# Designing a nanobody against a DUF5388 domain-containing protein from Lactobacillaceae

Target sequence: MSISSLNESNKTKSKQIDGVTFDTTLRIDNHLKNFMKAMVILGYSSTQQNGLAQLQKTFFESLTESEQNTLTTQIQTLETGDANKVKSK

Starting nanobody, numbered sequentially along the chain: QVQLVESGGGLVQVGGSLRLSCVVSGSTFRLIYIGWYRQAPGKRREMVADIFNYDVTSYAGSVKGRFTISRDNAKKTSYLQMNNVKPEDTGVYYCRLPLGGTYWGQGTQVTVSS

The two are predicted to dock like this:
């Protein structure tokens, strides 16, 4: 499941190849949520979603090259699945 | 199959600007990560800048404030804007894509002249 970003605006029609984007939810408890809020309060991120994107980057950077390859492949598989579900209905 | 092609290299004066491009072709649906690296003669290849999902970026200390990485996912292209170039920026610039394997382009030469 992809993490949705704020729609900055529809680009030109010729730039629609980044797969599908829609808002979704992730159920987390107040302790993890408060960590995300603190990142925004202290100015480390502009939003909680941006904070999660920054944490994603940090985790990715901690991986070996092989692990990075595996992770990106799995993400691509999930992205493809989302695109297929939207197109089939 | 995935291929990466860098372009935009050449001769540039100290203090000048140059924009490099990396075009990704193949079956990649979404670019998750792309990194720019460089290698000067006799030195190891080093990371210059990278860009992740949601345009989260990192820069080597030696280029921070002078270089800007960006991407256009519709064109499957990453850009490296090089401003205020210095002699130490001379080298072959490569883009890197980890996706099922690590893909590198063939490189584009940047030469900074005084």
């Amino acid at each position: 499941m992809s993490i949705s970003s704020l729609n900055e605006s529809n680009k030109t029609k010729s730039k629609q190849i980044d797969g599908v984007t829609f808002d979704t939810t992730l159920r987390i408890d107040n302790h993890l949520k408060n960590f995300m809020k603190a990142m925004v309060i202290l100015g480390y991120s502009s939003t909680q979603q941006n904070g999660l994107a920054q944490l994603q980057k940090t985790f990715f950077e901690s991986l070996t090259e092989s692990e990075q390859n595996t992770l990106t492949t799995q993400i691509q598989t999930l992205e493809t699945g989302d695109a297929n579900k939207v197109k089939s209905k | 199959q995935v291929q990466l092609v860098e372009s935009g290299g050449g001769l540039v004066q100290v203090g000048g600007s140059l924009r490099l491009s990396c075009v990704v072709s193949g079956s990649t649906f979404r670019l998750i990560y792309i990194g720019w690296y460089r290698q000067a003669p006799g030195k190891r290849r080093e990371m210059v800048a990278d860009i992740f999902n949601y345009d989260v970026t990192s820069y080597a200390g030696s280029v921070k404030g002078r270089f800007t990485i960006s991407r256009d996912n519709a064109k499957k292209t990453s850009y490296l804007q090089m401003n205020n170039v210095k002699p130490e920026d001379t080298g072959v610039y490569y883009c890197r894509l980890p996706l099922g394997g690590t893909y590198w382009g063939q490189g584009t030469q940047v030469t900074v002249s005084s």

All structures and binding effects described here are computed predictions rather than laboratory measurements.

## Round 1: G100A

The binder with G100A is expected to bind about as avidly as the starting design, which remains the best design so far. Gly100, in the binder's CDR3, makes a backbone hydrogen bond to target Thr73, whereas alanine only grazes that residue. The pose shifts: binder Thr102 loses its contact with target Glu65, while binder Tyr54 settles against target Gln49. These losses and gains may offset each other.

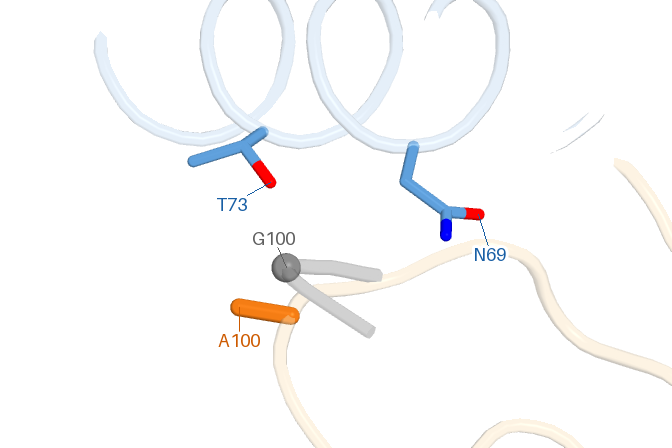
G100A beside target Asn69 and Thr73, with the old side chain gray, the new one orange and target residues blue. Throughout, dashed lines are the polar contacts of just the one model drawn; the text follows the consensus of the predictions, so the two can differ.

## Round 2: V56N

With V56N in place, predicted binding stays about the same, so valine is retained. Val56 in CDR2 rests against the target's helical Ala53, Gln54 and Lys57. Asparagine keeps the Lys57 contact and hydrogen-bonds to the Ala53 backbone in a shifted pose, apparently trading packing for a polar contact of similar worth.

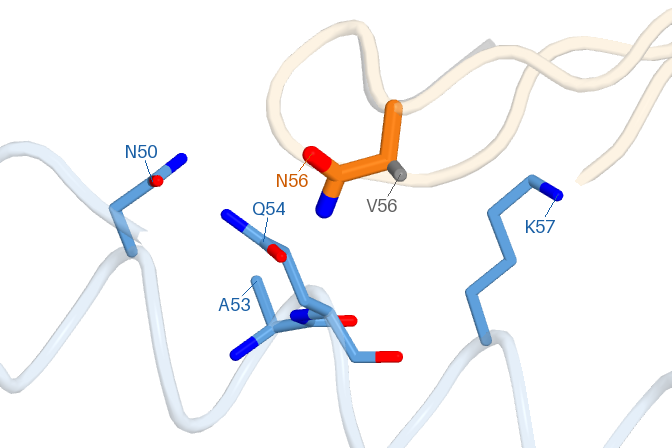
V56N with target Asn50, Ala53, Gln54 and Lys57.

## Round 3: G100P

Introducing G100P leaves the predicted affinity roughly unchanged, and glycine stays. As with alanine, the pose moves, the bond to target Thr73 disappears and binder Thr102 lets go of target Glu65. Binder Pro98 gains packing against target Gln68 and Thr72, perhaps compensating. Glycine's flexibility does not seem essential here.

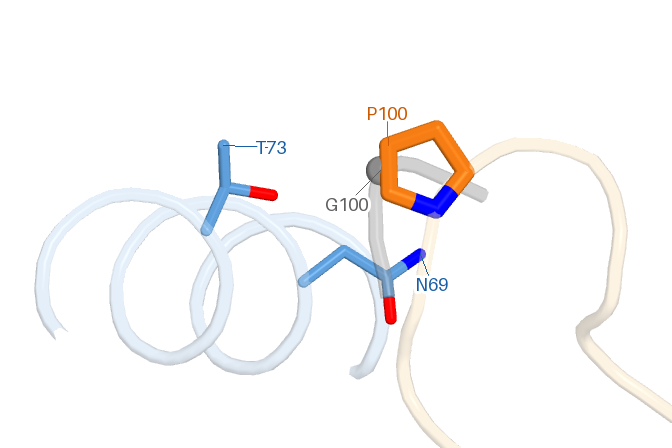
G100P near target Asn69 and Thr73.

## Round 4: N53I

The N53I variant is modelled to bind about equally well and is not adopted. Asn53 in CDR2 only brushes target Gln56. Although the pose shifts, isoleucine merely skims target Ala53 and Gln56, so its hydrophobic surface probably finds little to bury.

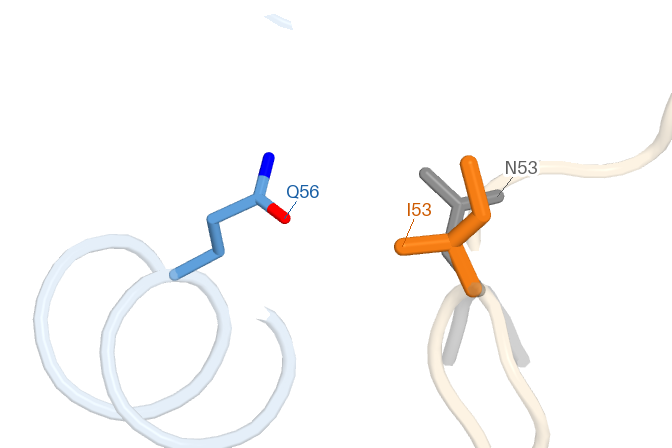
N53I next to target Gln56.

## Round 5: F29A

The F29A variant is predicted to associate more readily and becomes the best design so far. Phe29 in CDR1 lies against Asp18 in a target loop and Gln76 in a target helix; alanine keeps only the Gln76 contact.

In CDR2, Asn53 gains a hydrogen bond to target Gln56, and Tyr54 packs and hydrogen-bonds with target Gln49. In CDR3, Pro98 loses its backbone bond to target Thr72, and Leu99 its packing there. The bulky ring may have kept the binder from seating well.

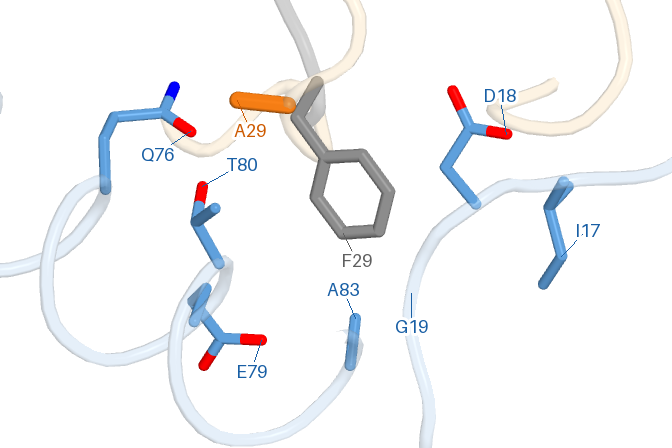
F29A among target Ile17, Asp18, Gly19, Gln76, Glu79 and Thr80.

## Round 6: Y54G

Predicted binding moves upward after Y54G, and the change is carried forward. Tyr54 in CDR2 hydrogen-bonds to target Gln49 and packs against it and Ala53, whereas glycine hardly reaches Ala53.

The gains appear in CDR1. Binder Ala29 forms a backbone-to-backbone hydrogen bond with target Gly19 and a backbone bond to Gln76, and its packing moves from Gln76 to Glu79. Removing a large side chain from one loop seems to let another fit more closely.

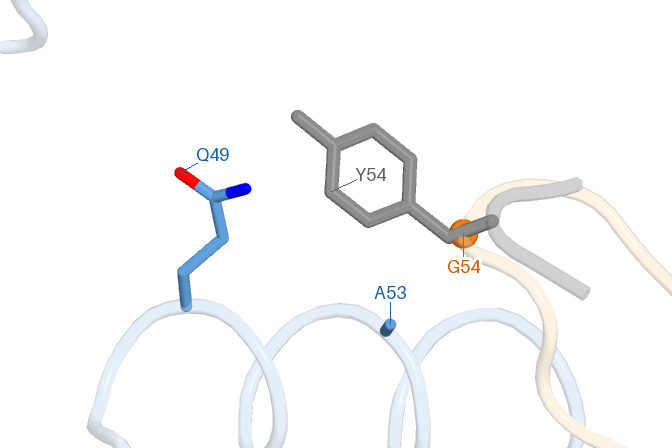
Y54G with target Gln49 and Ala53.

## Round 7: Y33Q

The binder with Y33Q is expected to bind far less avidly than the best design so far, so tyrosine stays. Tyr33 in CDR1 lies against the target's helical Phe60. With glutamine, no reliable bound arrangement emerges, leaving no new contacts to interpret. A flexible, polar side chain is probably a poor substitute for an aromatic ring against this hydrophobic residue.

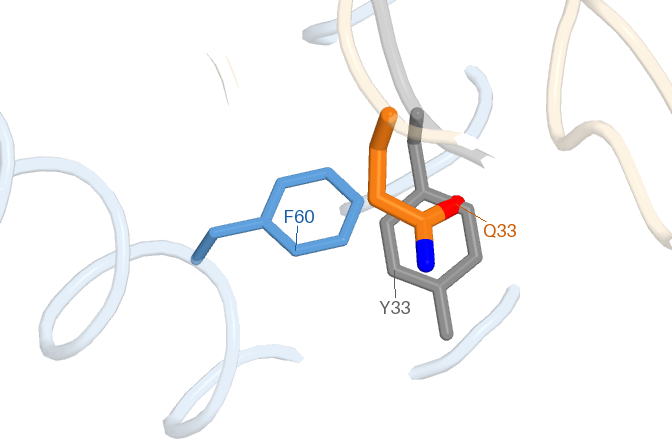
Y33Q and target Phe60.

## Round 8: R30L

With R30L in place, predicted binding is weaker, and the change is dropped. Arg30 in CDR1 packs against target Glu79, forms a salt bridge with it and makes a backbone hydrogen bond to Gln76. Leucine touches target Ile17, Asp18, Gly19 and Glu79 but has no charge to offer.

The pose shifts, and binder Ala29 loses its backbone bonds and its Glu79 packing. New contacts from framework Lys76 to target Gln16 and Ile17 apparently cannot make up for this.

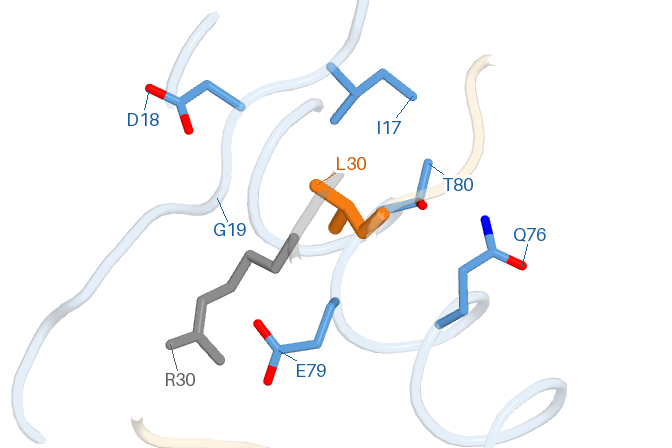
R30L among target Ile17, Asp18, Gly19, Gln76, Glu79 and Thr80.

## Round 9: T102R

Introducing T102R lowers the predicted affinity, so threonine is kept. Thr102 in CDR3 hydrogen-bonds to target Glu65. Arginine packs against that glutamate and forms a salt bridge, but binder Asn53 loses a backbone bond to target Gln56. That distant loss may contribute, though the contacts do not fully explain the decline. A new charge pair does not guarantee a gain.

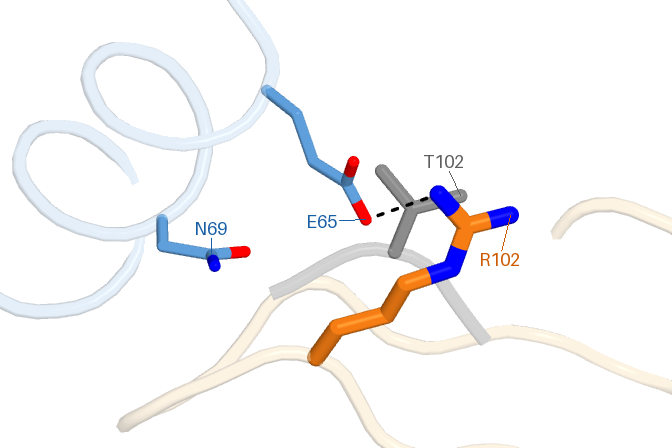
T102R beside target Glu65 and Asn69.

## Round 10: T28I

The T28I variant is modelled to bind better and joins F29A+Y54G in the best design so far. Thr28 in CDR1 only grazes target Gln16, Ile17 and Gln76, while isoleucine packs against Gln76. Binder Lys76 also gains a hydrogen bond to the target's Ile17 backbone, and binder Pro98 meets target Thr72. The larger, nonpolar side chain likely fills space that threonine leaves open.

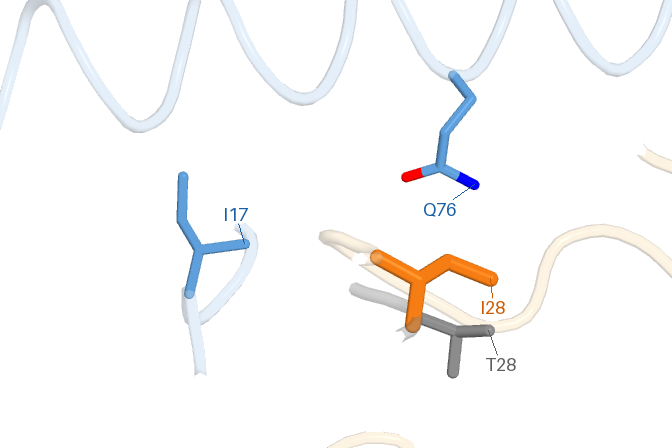
T28I with target Ile17 and Gln76.

## Round 11: V56Y

The V56Y variant is predicted to associate less readily and is set aside. Tyrosine touches the same target residues as valine, namely Ala53, Gln54 and Lys57, while binder Lys76 loses its bond to the target's Ile17 backbone. Since asparagine was tolerated earlier, bulk is a likelier problem here than polarity.

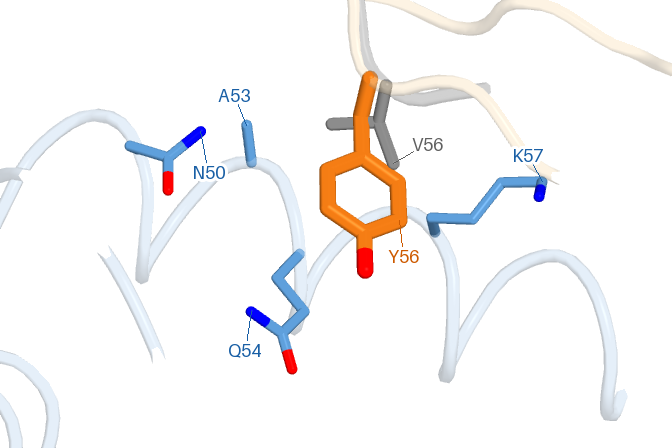
V56Y with target Asn50, Ala53, Gln54 and Lys57.

## Round 12: L99Y

Predicted binding moves neither clearly up nor down after L99Y, and leucine stays. Either side chain at this CDR3 position rests on target Thr73 and Gln76. Binder Pro98 gains a backbone hydrogen bond to target Thr72 while binder Ile32 loses its packing there, which looks like an even exchange.

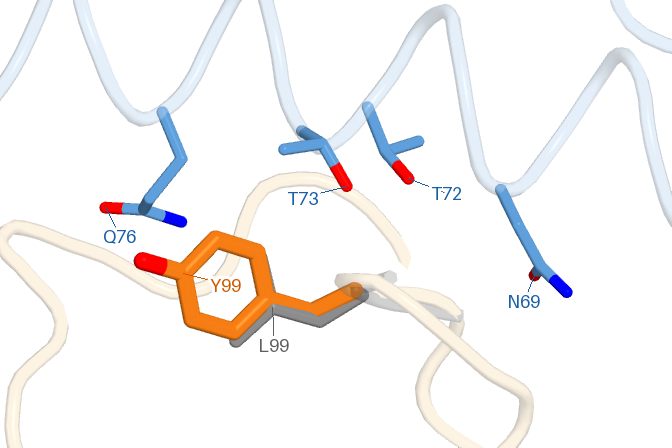
L99Y near target Asn69, Thr72, Thr73 and Gln76.

## Round 13: S27Y

The binder with S27Y is expected to bind more avidly, making this the new best design so far. Ser27 in CDR1 scarcely reaches target Lys15. Tyrosine lies against Lys15, Gln16 and Ile17 in the target loop and also reaches the helical Thr80. Its broad ring probably helps by covering unused surface without costing contacts elsewhere.

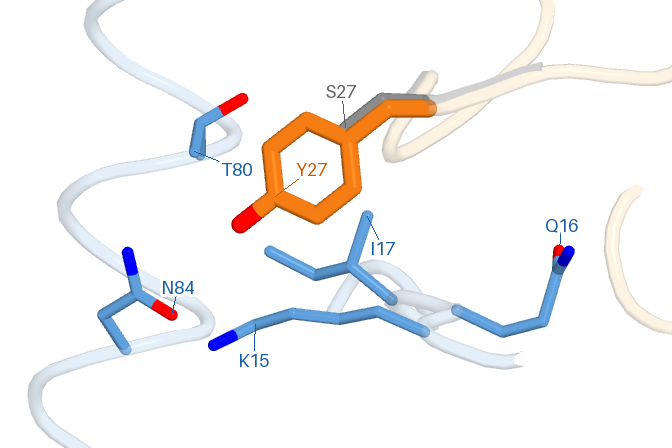
S27Y among target Lys15, Gln16, Ile17, Thr80 and Asn84.

## Round 14: A29L

With A29L in place, predicted binding weakens, so alanine remains. Leucine packs against target Asp18, Gly19 and Glu79 but gives up alanine's backbone bonds to Gly19 and Gln76. Binder Tyr27 also loses its packing on target Thr80, and binder Ile28 on target Gln76. Both leucine and phenylalanine fare worse than alanine, suggesting that bulk here obstructs a close backbone approach.

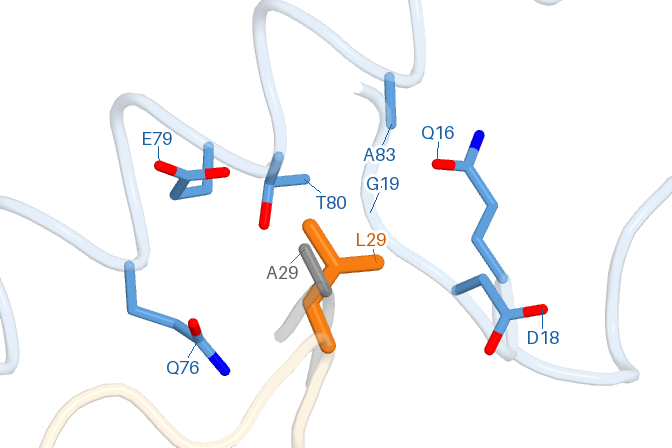
A29L among target Gln16, Asp18, Gly19, Gln76, Glu79 and Thr80.

## Round 15: I28T

Introducing I28T sharply lowers the predicted affinity, and isoleucine is retained. The restored threonine again only skims target Gln16, Ile17 and Gln76, losing isoleucine's packing on Gln76. Binder Tyr27 also comes away from target Lys15, Ile17 and Thr80. Ile28 therefore seems to hold its neighbour in place, which could explain why this loss exceeds the earlier gain from T28I.

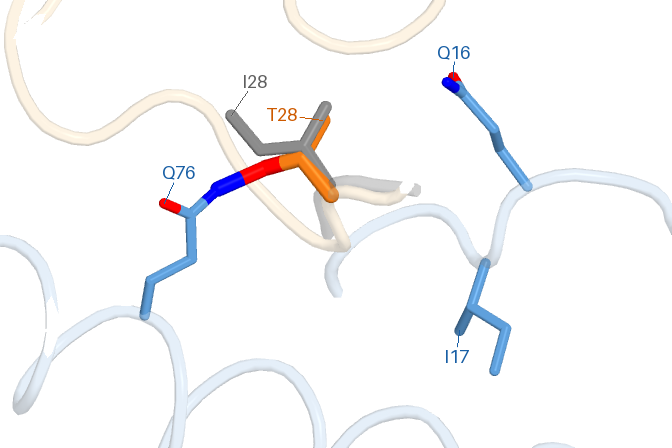
I28T with target Gln16, Ile17 and Gln76.

## Round 16: Y33H

The Y33H variant is modelled to bind worse and is not kept. Histidine still lies against target Phe60, but binder Pro98 loses its packing on target Asn69 and Thr72. Binder Arg96 swaps a hydrogen bond to target Gln68 for a salt bridge with Glu65. The decline is milder than with glutamine, suggesting that a smaller, more polar ring only partly replaces tyrosine.

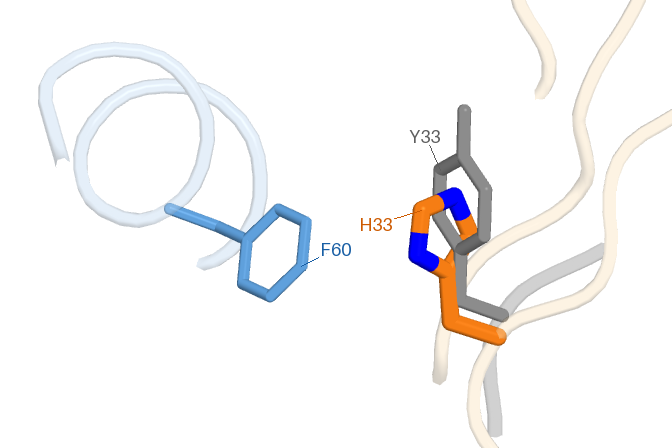
Y33H against target Phe60.

## The resulting design

The best design overall carries S27Y+T28I+F29A+Y54G. It is predicted to bind far better than the starting nanobody, with a confidently modelled interface.

Final sequence: QVQLVESGGGLVQVGGSLRLSCVVSGYIARLIYIGWYRQAPGKRREMVADIFNGDVTSYAGSVKGRFTISRDNAKKTSYLQMNNVKPEDTGVYYCRLPLGGTYWGQGTQVTVSS

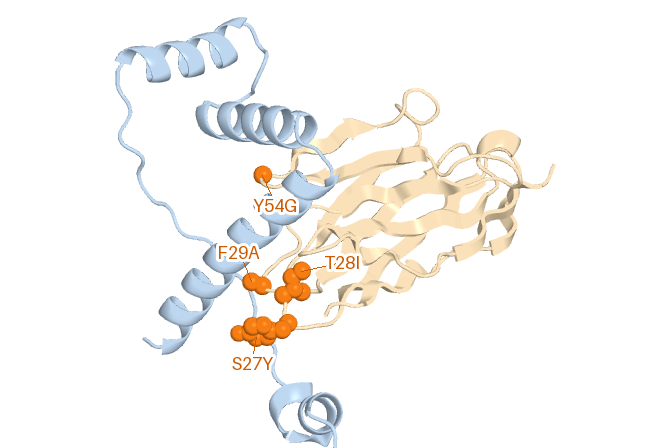
The whole final complex, with the target pale blue, the binder pale orange and side chains that differ from the start as orange spheres.

## What this target wants from a binder

The predictions favor a CDR1 fitted closely between the target's Lys15–Gly19 loop and its helical Gln76, Glu79 and Thr80. This calls for a broad aromatic side chain at binder position 27, supported by a branched hydrophobic one at 28. Position 29 does best small, letting its backbone bond to target Gly19 and Gln76, and position 30 favors a positive charge facing target Glu79. At position 33, tyrosine against target Phe60 is preferred to either replacement tried.

In CDR2, the predictions favor glycine over tyrosine at 54 and a compact residue at 56. Binder Phe52 also packs against target Gln56, Lys57 and Phe60, though its importance is untested. CDR3 tolerates alanine or proline at 100 and tyrosine at 99, without a clear gain, and prefers threonine to arginine at 102.

The changes to avoid are bulk at binder positions 29, 54 and 56, a return to threonine at 28, loss of the charge at 30, and smaller polar residues at 33. Judge each change across the whole interface, because a new local contact can come at the cost of others.